Fitting an antibody to a helix-turn-helix domain

A protein surface that mixes greasy side chains with charged ones poses an awkward problem: a binder has to cover the first kind without stranding the second away from water. The site here, on a helix-turn-helix type 11 domain-containing protein from Gammaproteobacteria, offered such a mixture, spread over helices and loops. All the structures and shifts in binding described below were computed by a model, and none were measured.

The target sequence: MGNHAWVERDDLMIFFLCKFGVENSPLSKQEIADKIGVSLGSVSYRIGNFNAINGVGSATNFAKLSLKVHEQYSNFSIQKLKAIAFT

The starting antibody Fv, with heavy and light chains each numbered sequentially: VH: EVQLVESGGGLVQPGGSLRLSCVASGFTFSSYYMNWVRQAPGKGLEWLSYISNDGSTTYYADSVKGRFTISRDNAKNSMYLQMNSLRAEDTAVYYCVRSNPGPRILHSPGNLDSWGQGTLVTVSS VL: DIVMTQSPLSLPVTPGEPASISCRSSQSVDINRISMLDWYLQKPGQSPQLLIYLDDYRASGVPDRFSGSGSGTDFTLKISRVEAEDVGVYYCMQRLSGATFGQGTRLEIK

Folding the sequences together gives this model.
């Protein structure tokens, strides 16, 4: 149960899920978890960072890296974001 | 290229009204918060207001709350500032400013990443 | 209201030398240990531009000689080696609650 050190590429995949939905994602939640090297529960928890940033649901905590990703990449098209997040 | 072009500035008497416009191009307007920031001649910057990307949330600095109204028309890539009950201290250059959305659990405008050229409003008898 | 106070207000520097600008807030501007504090530069005759956001992230195109640091109520912008194009007025801005700019620091070449 070691702590994962989140990096920008990890949060880009999570940000893509939150912005464009799993139906538009090249990878499922489980596949993203496997690629990052975390549990599915950790992916769901990290989605909570972007939900908190967007005021969705009850979550209020978010990481600085997640906020940076939100601010830097909110203007990217689905095609551009998909390319940098998943390839 | 991001471009933000303000218009509608001019000379107005105290107590008067003025409507500023900002036309945006070079980016997806409806994905960004928009802001007004002013600068009195020879003075520093003063943030005034933001409007969220879909227009559902607005927030104002206390100095203009109740007198100024921010709005947007995403179909026209445009933002507006209706200024009522103008005072001499409202004399300034007014900037149209784009920002990435801030966290919605705060009243945060986001980072102010692109600025227009400004339009001058002079409030004088 | 959160008041932002900058020092110095005027900062003459020799080209090639470092510069440091201080910004202090009247109350903490942190949430979740994230400082909601940006830095902006207004060059002579120009509109302001974003330099640093969230205390220490450089905006796109900003040289790595610019760096931010700090937390809570005390923040510093550093320029490791001032160049002629760095002349202008530097503003900090809190954005935890609305936004508030500091009064500005004029950086000049002496």

Antibody residues are marked heavy or light, and all others belong to the target. Each mutant was built from and compared with the reference, the best design up to that point.

The first mutant changed light L to A at position 54, where leucine lay against L67 and hydrogen bonded to K64 through its backbone. It was a much poorer predicted binder. Alanine kept the hydrogen bond but lost L67, which suggests that the leucine's hydrophobic contact mattered.

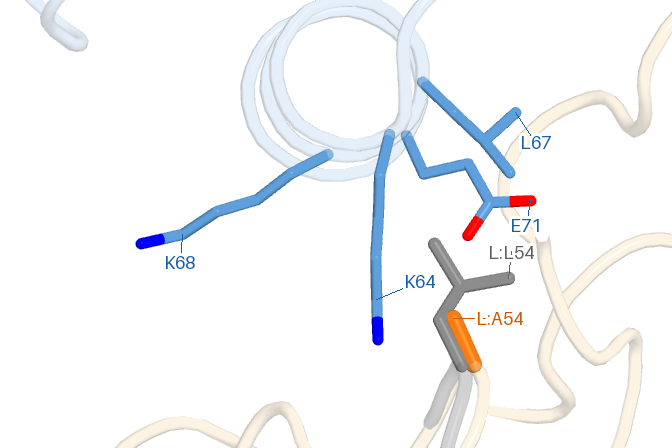
Light L to A at position 54 near K64 and L67, with the old side chain gray, the new one orange and target residues blue. The close-ups each come from a single predicted structure, whose polar contacts are dashed; the text counts only contacts that most of the models share.

Next came heavy I to T at position 105, light Y to M at position 57 and light R to L at position 95. The isoleucine had touched T60 and F62, the tyrosine K64 and K68, and the arginine had formed a salt bridge with E71. The combination was computed to be highly unfavorable. No reliable bound arrangement emerged, so the contacts could not explain the result.

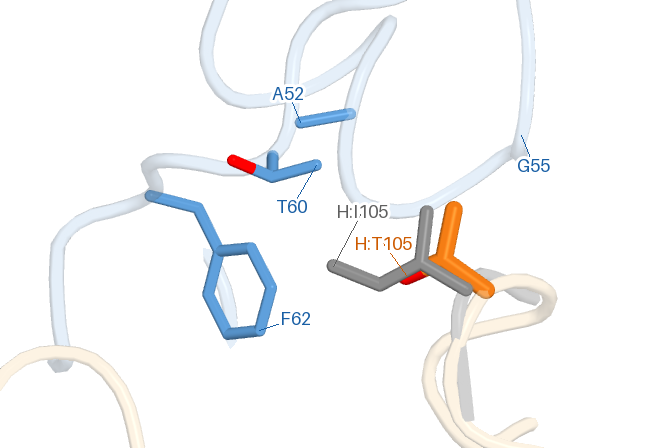
Heavy I to T at position 105, with A52, G55, T60 and F62.

Another mutant combined heavy P to M at position 103, heavy I to L at position 105 and light L to M at position 54. The original residues covered T60, F62, K64 and L67 between them. This set was expected to reduce affinity. Light M54 added contact with K68, but heavy M103 lost L67, heavy L105 moved to G55, and heavy R104 lost its backbone hydrogen bond with I53. The heavy loop may have been displaced.

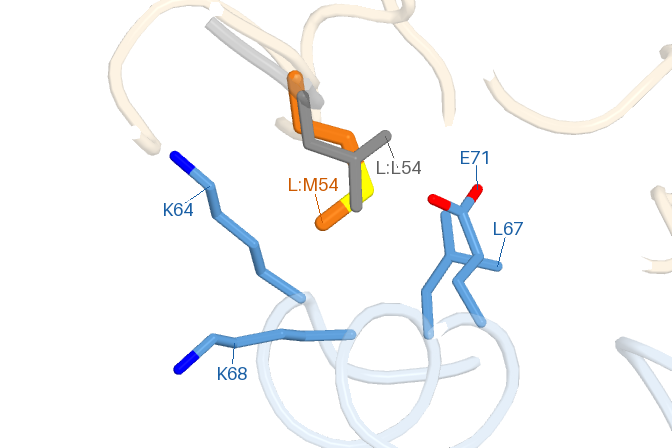
Light L to M at position 54, with K64, L67, K68 and E71.

Heavy N to Q at position 100 was then joined by heavy G to K at position 102 and light D to P at position 56. The asparagine had bonded to the E71 backbone, the glycine had grazed I53 and H70, and the aspartate had paired with K64. Predicted affinity fell sharply. Glutamine bonded to S74 instead, lysine found little to touch, and both the K64 salt bridge and a backbone bond to H70 vanished. Any of these could have contributed.

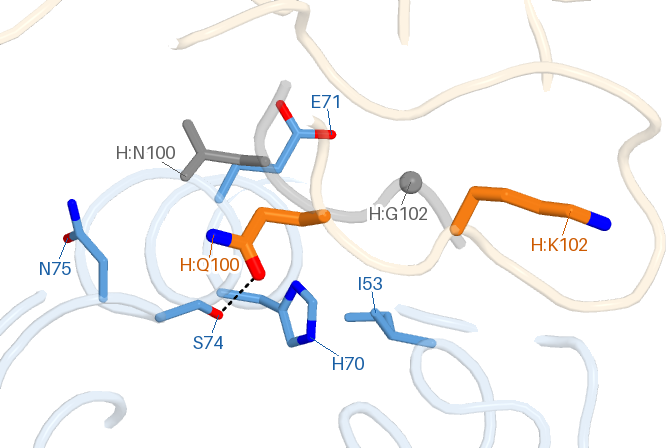
Heavy N to Q at position 100 and G to K at position 102, with I53, H70, E71, S74 and N75.

The following mutant carried heavy P to A at position 103, light R to G at position 33 and light Y to F at position 57. Proline had rested on F62 and L67 and tyrosine on K64 and K68, while arginine had no lasting partner. Predicted binding was essentially unchanged. Phenylalanine kept both lysine contacts and alanine only skimmed the target, so the tyrosine hydroxyl and proline ring seemed dispensable in this setting.

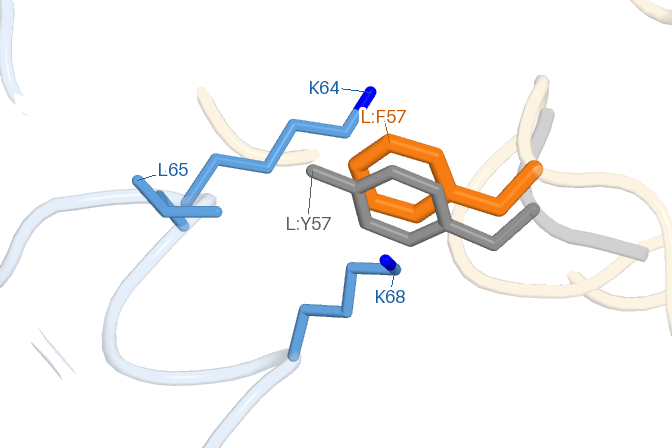
Light Y to F at position 57, with K64, L65 and K68.

Light M to W at position 36 replaced a side chain that touched L67. The result was a poorer predicted binder. Tryptophan reached F62 as well as L67, so the contacts offered no explanation, though its rigid ring may have fitted less comfortably than flexible methionine.

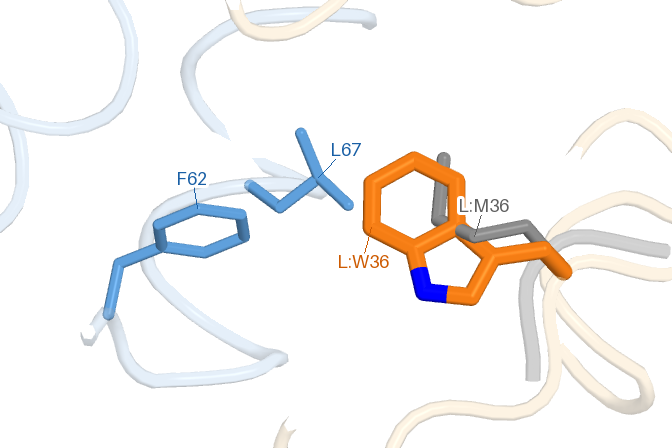
Light M to W at position 36, with F62 and L67.

Light Y to E at position 57 exchanged the ring lying against K64 and K68 for an acid. This change was expected to enhance affinity, and the mutant became the reference. Glutamate still lay along both lysines and now formed salt bridges with them, the likely source of the gain. Heavy I105 also picked up a backbone hydrogen bond with I53, and heavy G102 replaced heavy P101 as the partner of H70.

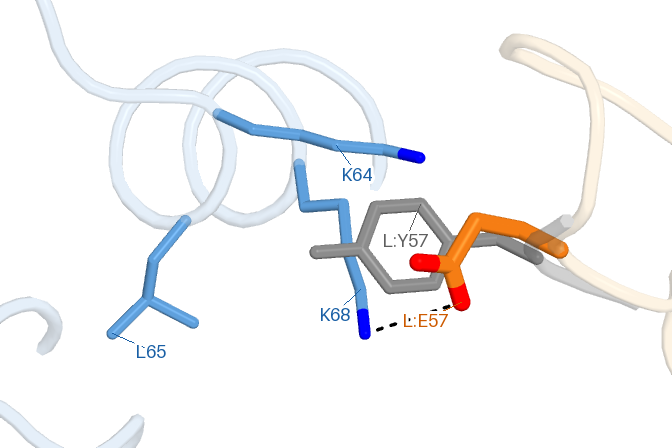
Light Y to E at position 57, with K64, L65 and K68.

Heavy N to F at position 111 altered a residue that hydrogen bonded to E71. It was computed to be about neutral and was not kept. Phenylalanine leaned against E71 while heavy N100 regained its bond to that residue's backbone, perhaps offsetting the lost one.

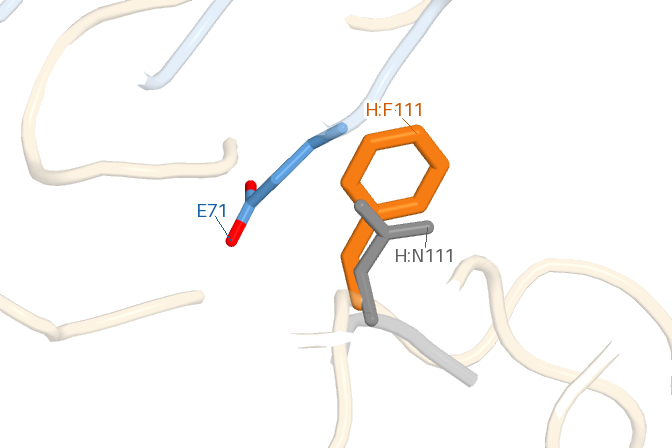
Heavy N to F at position 111, with E71.

Three light changes followed: I to M at position 34, L to A at position 54 and D to W at position 56. Isoleucine had touched F62, K64 and L67, leucine K64 and L67, and aspartate had paired with K64. This was a far poorer predicted binder. All three positions lost K64, and methionine slid toward K68 and E71. The alanine had been costly alone, so the share of the other two was unclear.

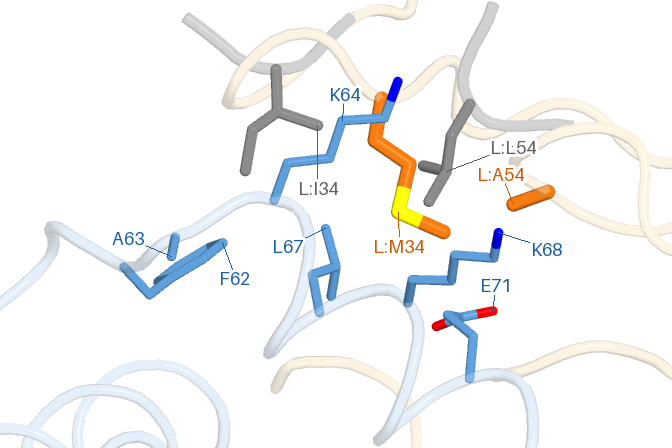
Light I to M at position 34 and L to A at position 54, with F62, K64, L67, K68 and E71.

Heavy P to I at position 103 was tried with light E to Y at position 57 and light A to F at position 59. The proline had contacted L67, the glutamate both lysines, and the alanine nothing consistently. Together they were computed to be unfavorable. Isoleucine added F62 and phenylalanine found no partner, while tyrosine gave up both salt bridges, plausibly undoing the earlier gain.

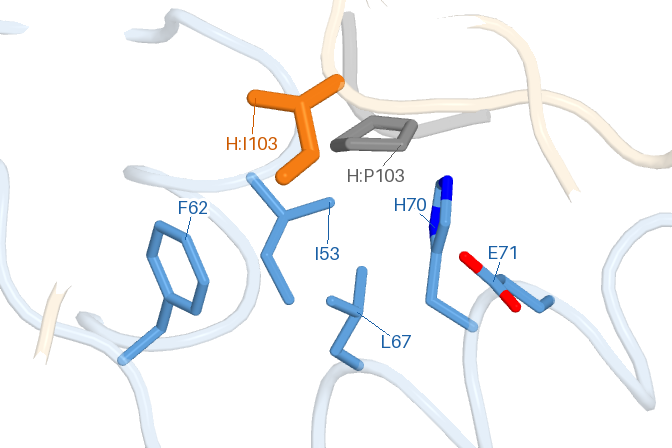
Heavy P to I at position 103, with I53, F62, L67, H70 and E71.

The next mutant made three heavy changes: Y to W at position 32, N to H at position 100 and N to R at position 111. The first two residues had hydrogen bonded to N75, and the third to E71. It was a better predicted binder and took over as the reference. Tryptophan lay against N75, histidine bonded to the E71 backbone and touched Q72, and arginine formed a salt bridge with E71 and a hydrogen bond with Q72. A richer polar network probably helped, although no change was tested alone.

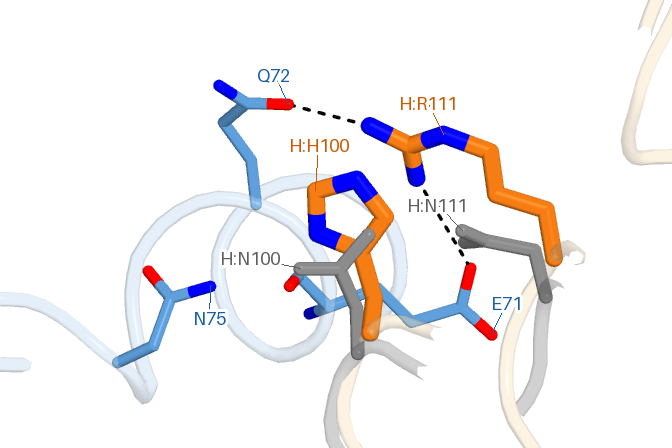
Heavy N to H at position 100 and N to R at position 111, with E71, Q72 and N75.

Heavy R to H at position 104 came with heavy G to Q at position 110 and light D to G at position 56. Arginine had touched N54 and bonded backbone to backbone with I53, glycine had brushed E71, and aspartate had paired with K64. These were expected to reduce affinity greatly. Glutamine reached E71, but the K64 salt bridge disappeared along with both backbone bonds to I53 and the one to H70, suggesting a looser hold by both chains.

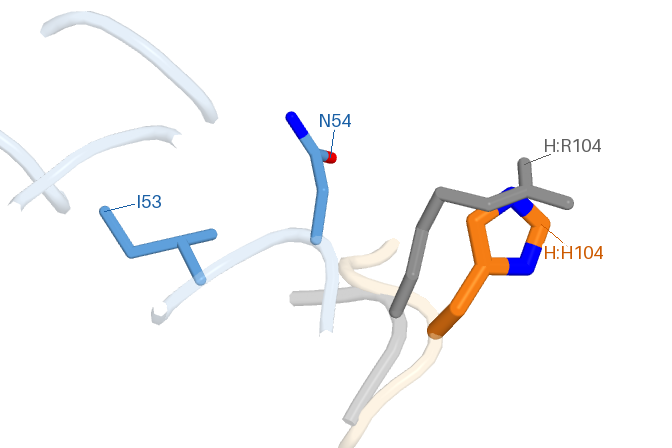
Heavy R to H at position 104, with I53 and N54.

Heavy S to V at position 31, which contacted N75, was combined with light I to Y at position 34 and light L to F at position 54, both bordering K64 and L67. The mutant was a poorer predicted binder. Valine kept N75, tyrosine traded L67 for A63, and phenylalanine extended to K68 and E71. The heavy loop lost contacts with F62, L67 and H70, possibly because the rings crowded it.

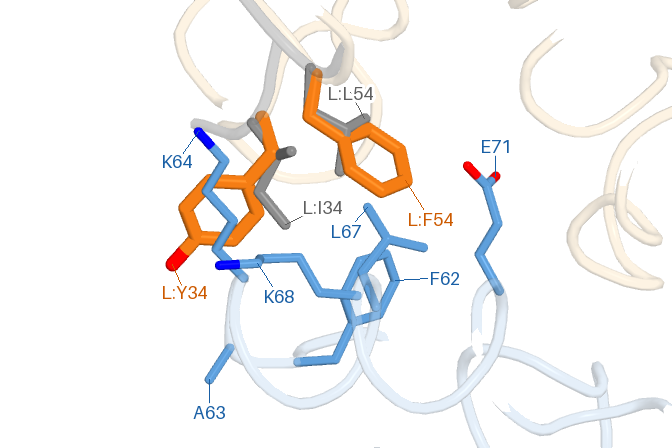
Light L to F at position 54 and I to Y at position 34, with F62, A63, K64, L67, K68 and E71.

A further heavy set comprised N to D at position 53, P to A at position 103 and I to V at position 105. Asparagine had no regular contact, proline touched L67, and isoleucine touched F62 and I53, bonding to the latter's backbone. The set was computed to be favorable and became the reference. Valine kept I53 and swapped F62 for G55, alanine made only glancing contact, and aspartate remained unpartnered. Smaller side chains may have let the loop settle, but the contacts gave no clear cause.

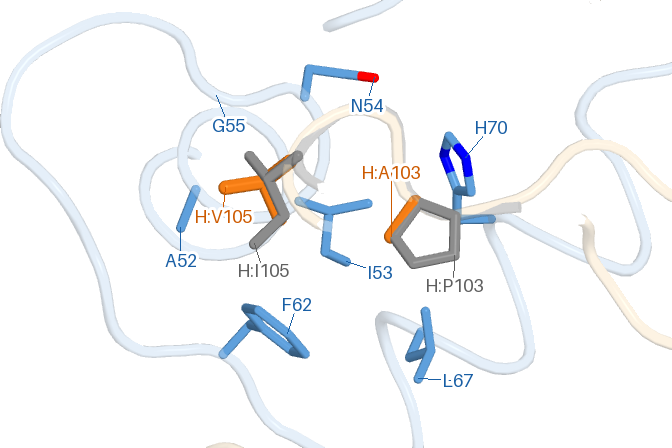
Heavy I to V at position 105 and P to A at position 103, with I53, G55, F62, L67 and H70.

Heavy G to P at position 102 altered a residue whose backbone bonded to H70. Predicted affinity stayed about level, and the reference stood. The bond survived, presumably through the carbonyl oxygen, which proline retains.

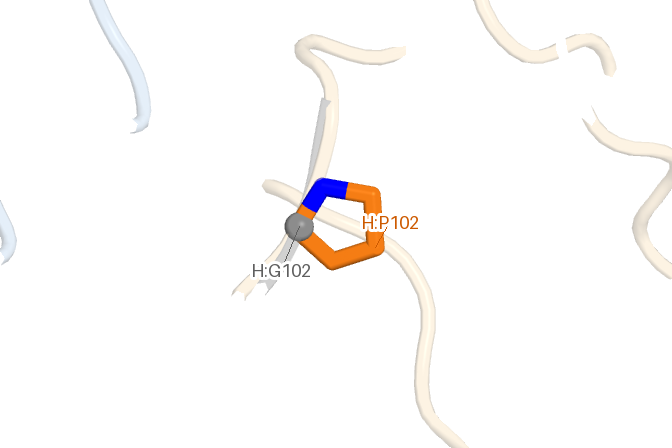
Heavy G to P at position 102, with no target residue near enough to be drawn.

The best design overall was a far better predicted binder than the start, with a confidently modelled interface. It carried light E57 and heavy W32, D53, H100, A103, V105 and R111.

Its sequence: VH: EVQLVESGGGLVQPGGSLRLSCVASGFTFSSWYMNWVRQAPGKGLEWLSYISDDGSTTYYADSVKGRFTISRDNAKNSMYLQMNSLRAEDTAVYYCVRSHPGARVLHSPGRLDSWGQGTLVTVSS VL: DIVMTQSPLSLPVTPGEPASISCRSSQSVDINRISMLDWYLQKPGQSPQLLIYLDDERASGVPDRFSGSGSGTDFTLKISRVEAEDVGVYYCMQRLSGATFGQGTRLEIK

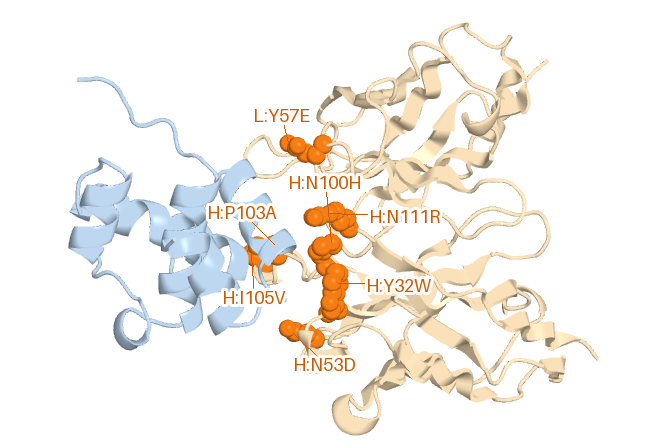
The final complex, with the target pale blue, the antibody pale orange and side chains that differ from the start as orange spheres.

For this target, the predictions favored acids at light 56 and 57 facing K64 and K68. The evidence was direct for light E57, whereas light D56 was only replaced alongside other changes, always at a large predicted cost. Around E71 and Q72, they favored basic and hydrogen-bonding residues: light R95, heavy R111 and heavy H100. F62 and L67 were best covered by medium-sized, nonaromatic hydrophobic side chains at light 31, 34, 36 and 54. The heavy loop did well with small residues at 103 and 105 and its backbone bonds to I53 and H70 intact. The predictions argued against shrinking light L54 to alanine, putting large rings beside L67, or giving up salt bridges to the lysines.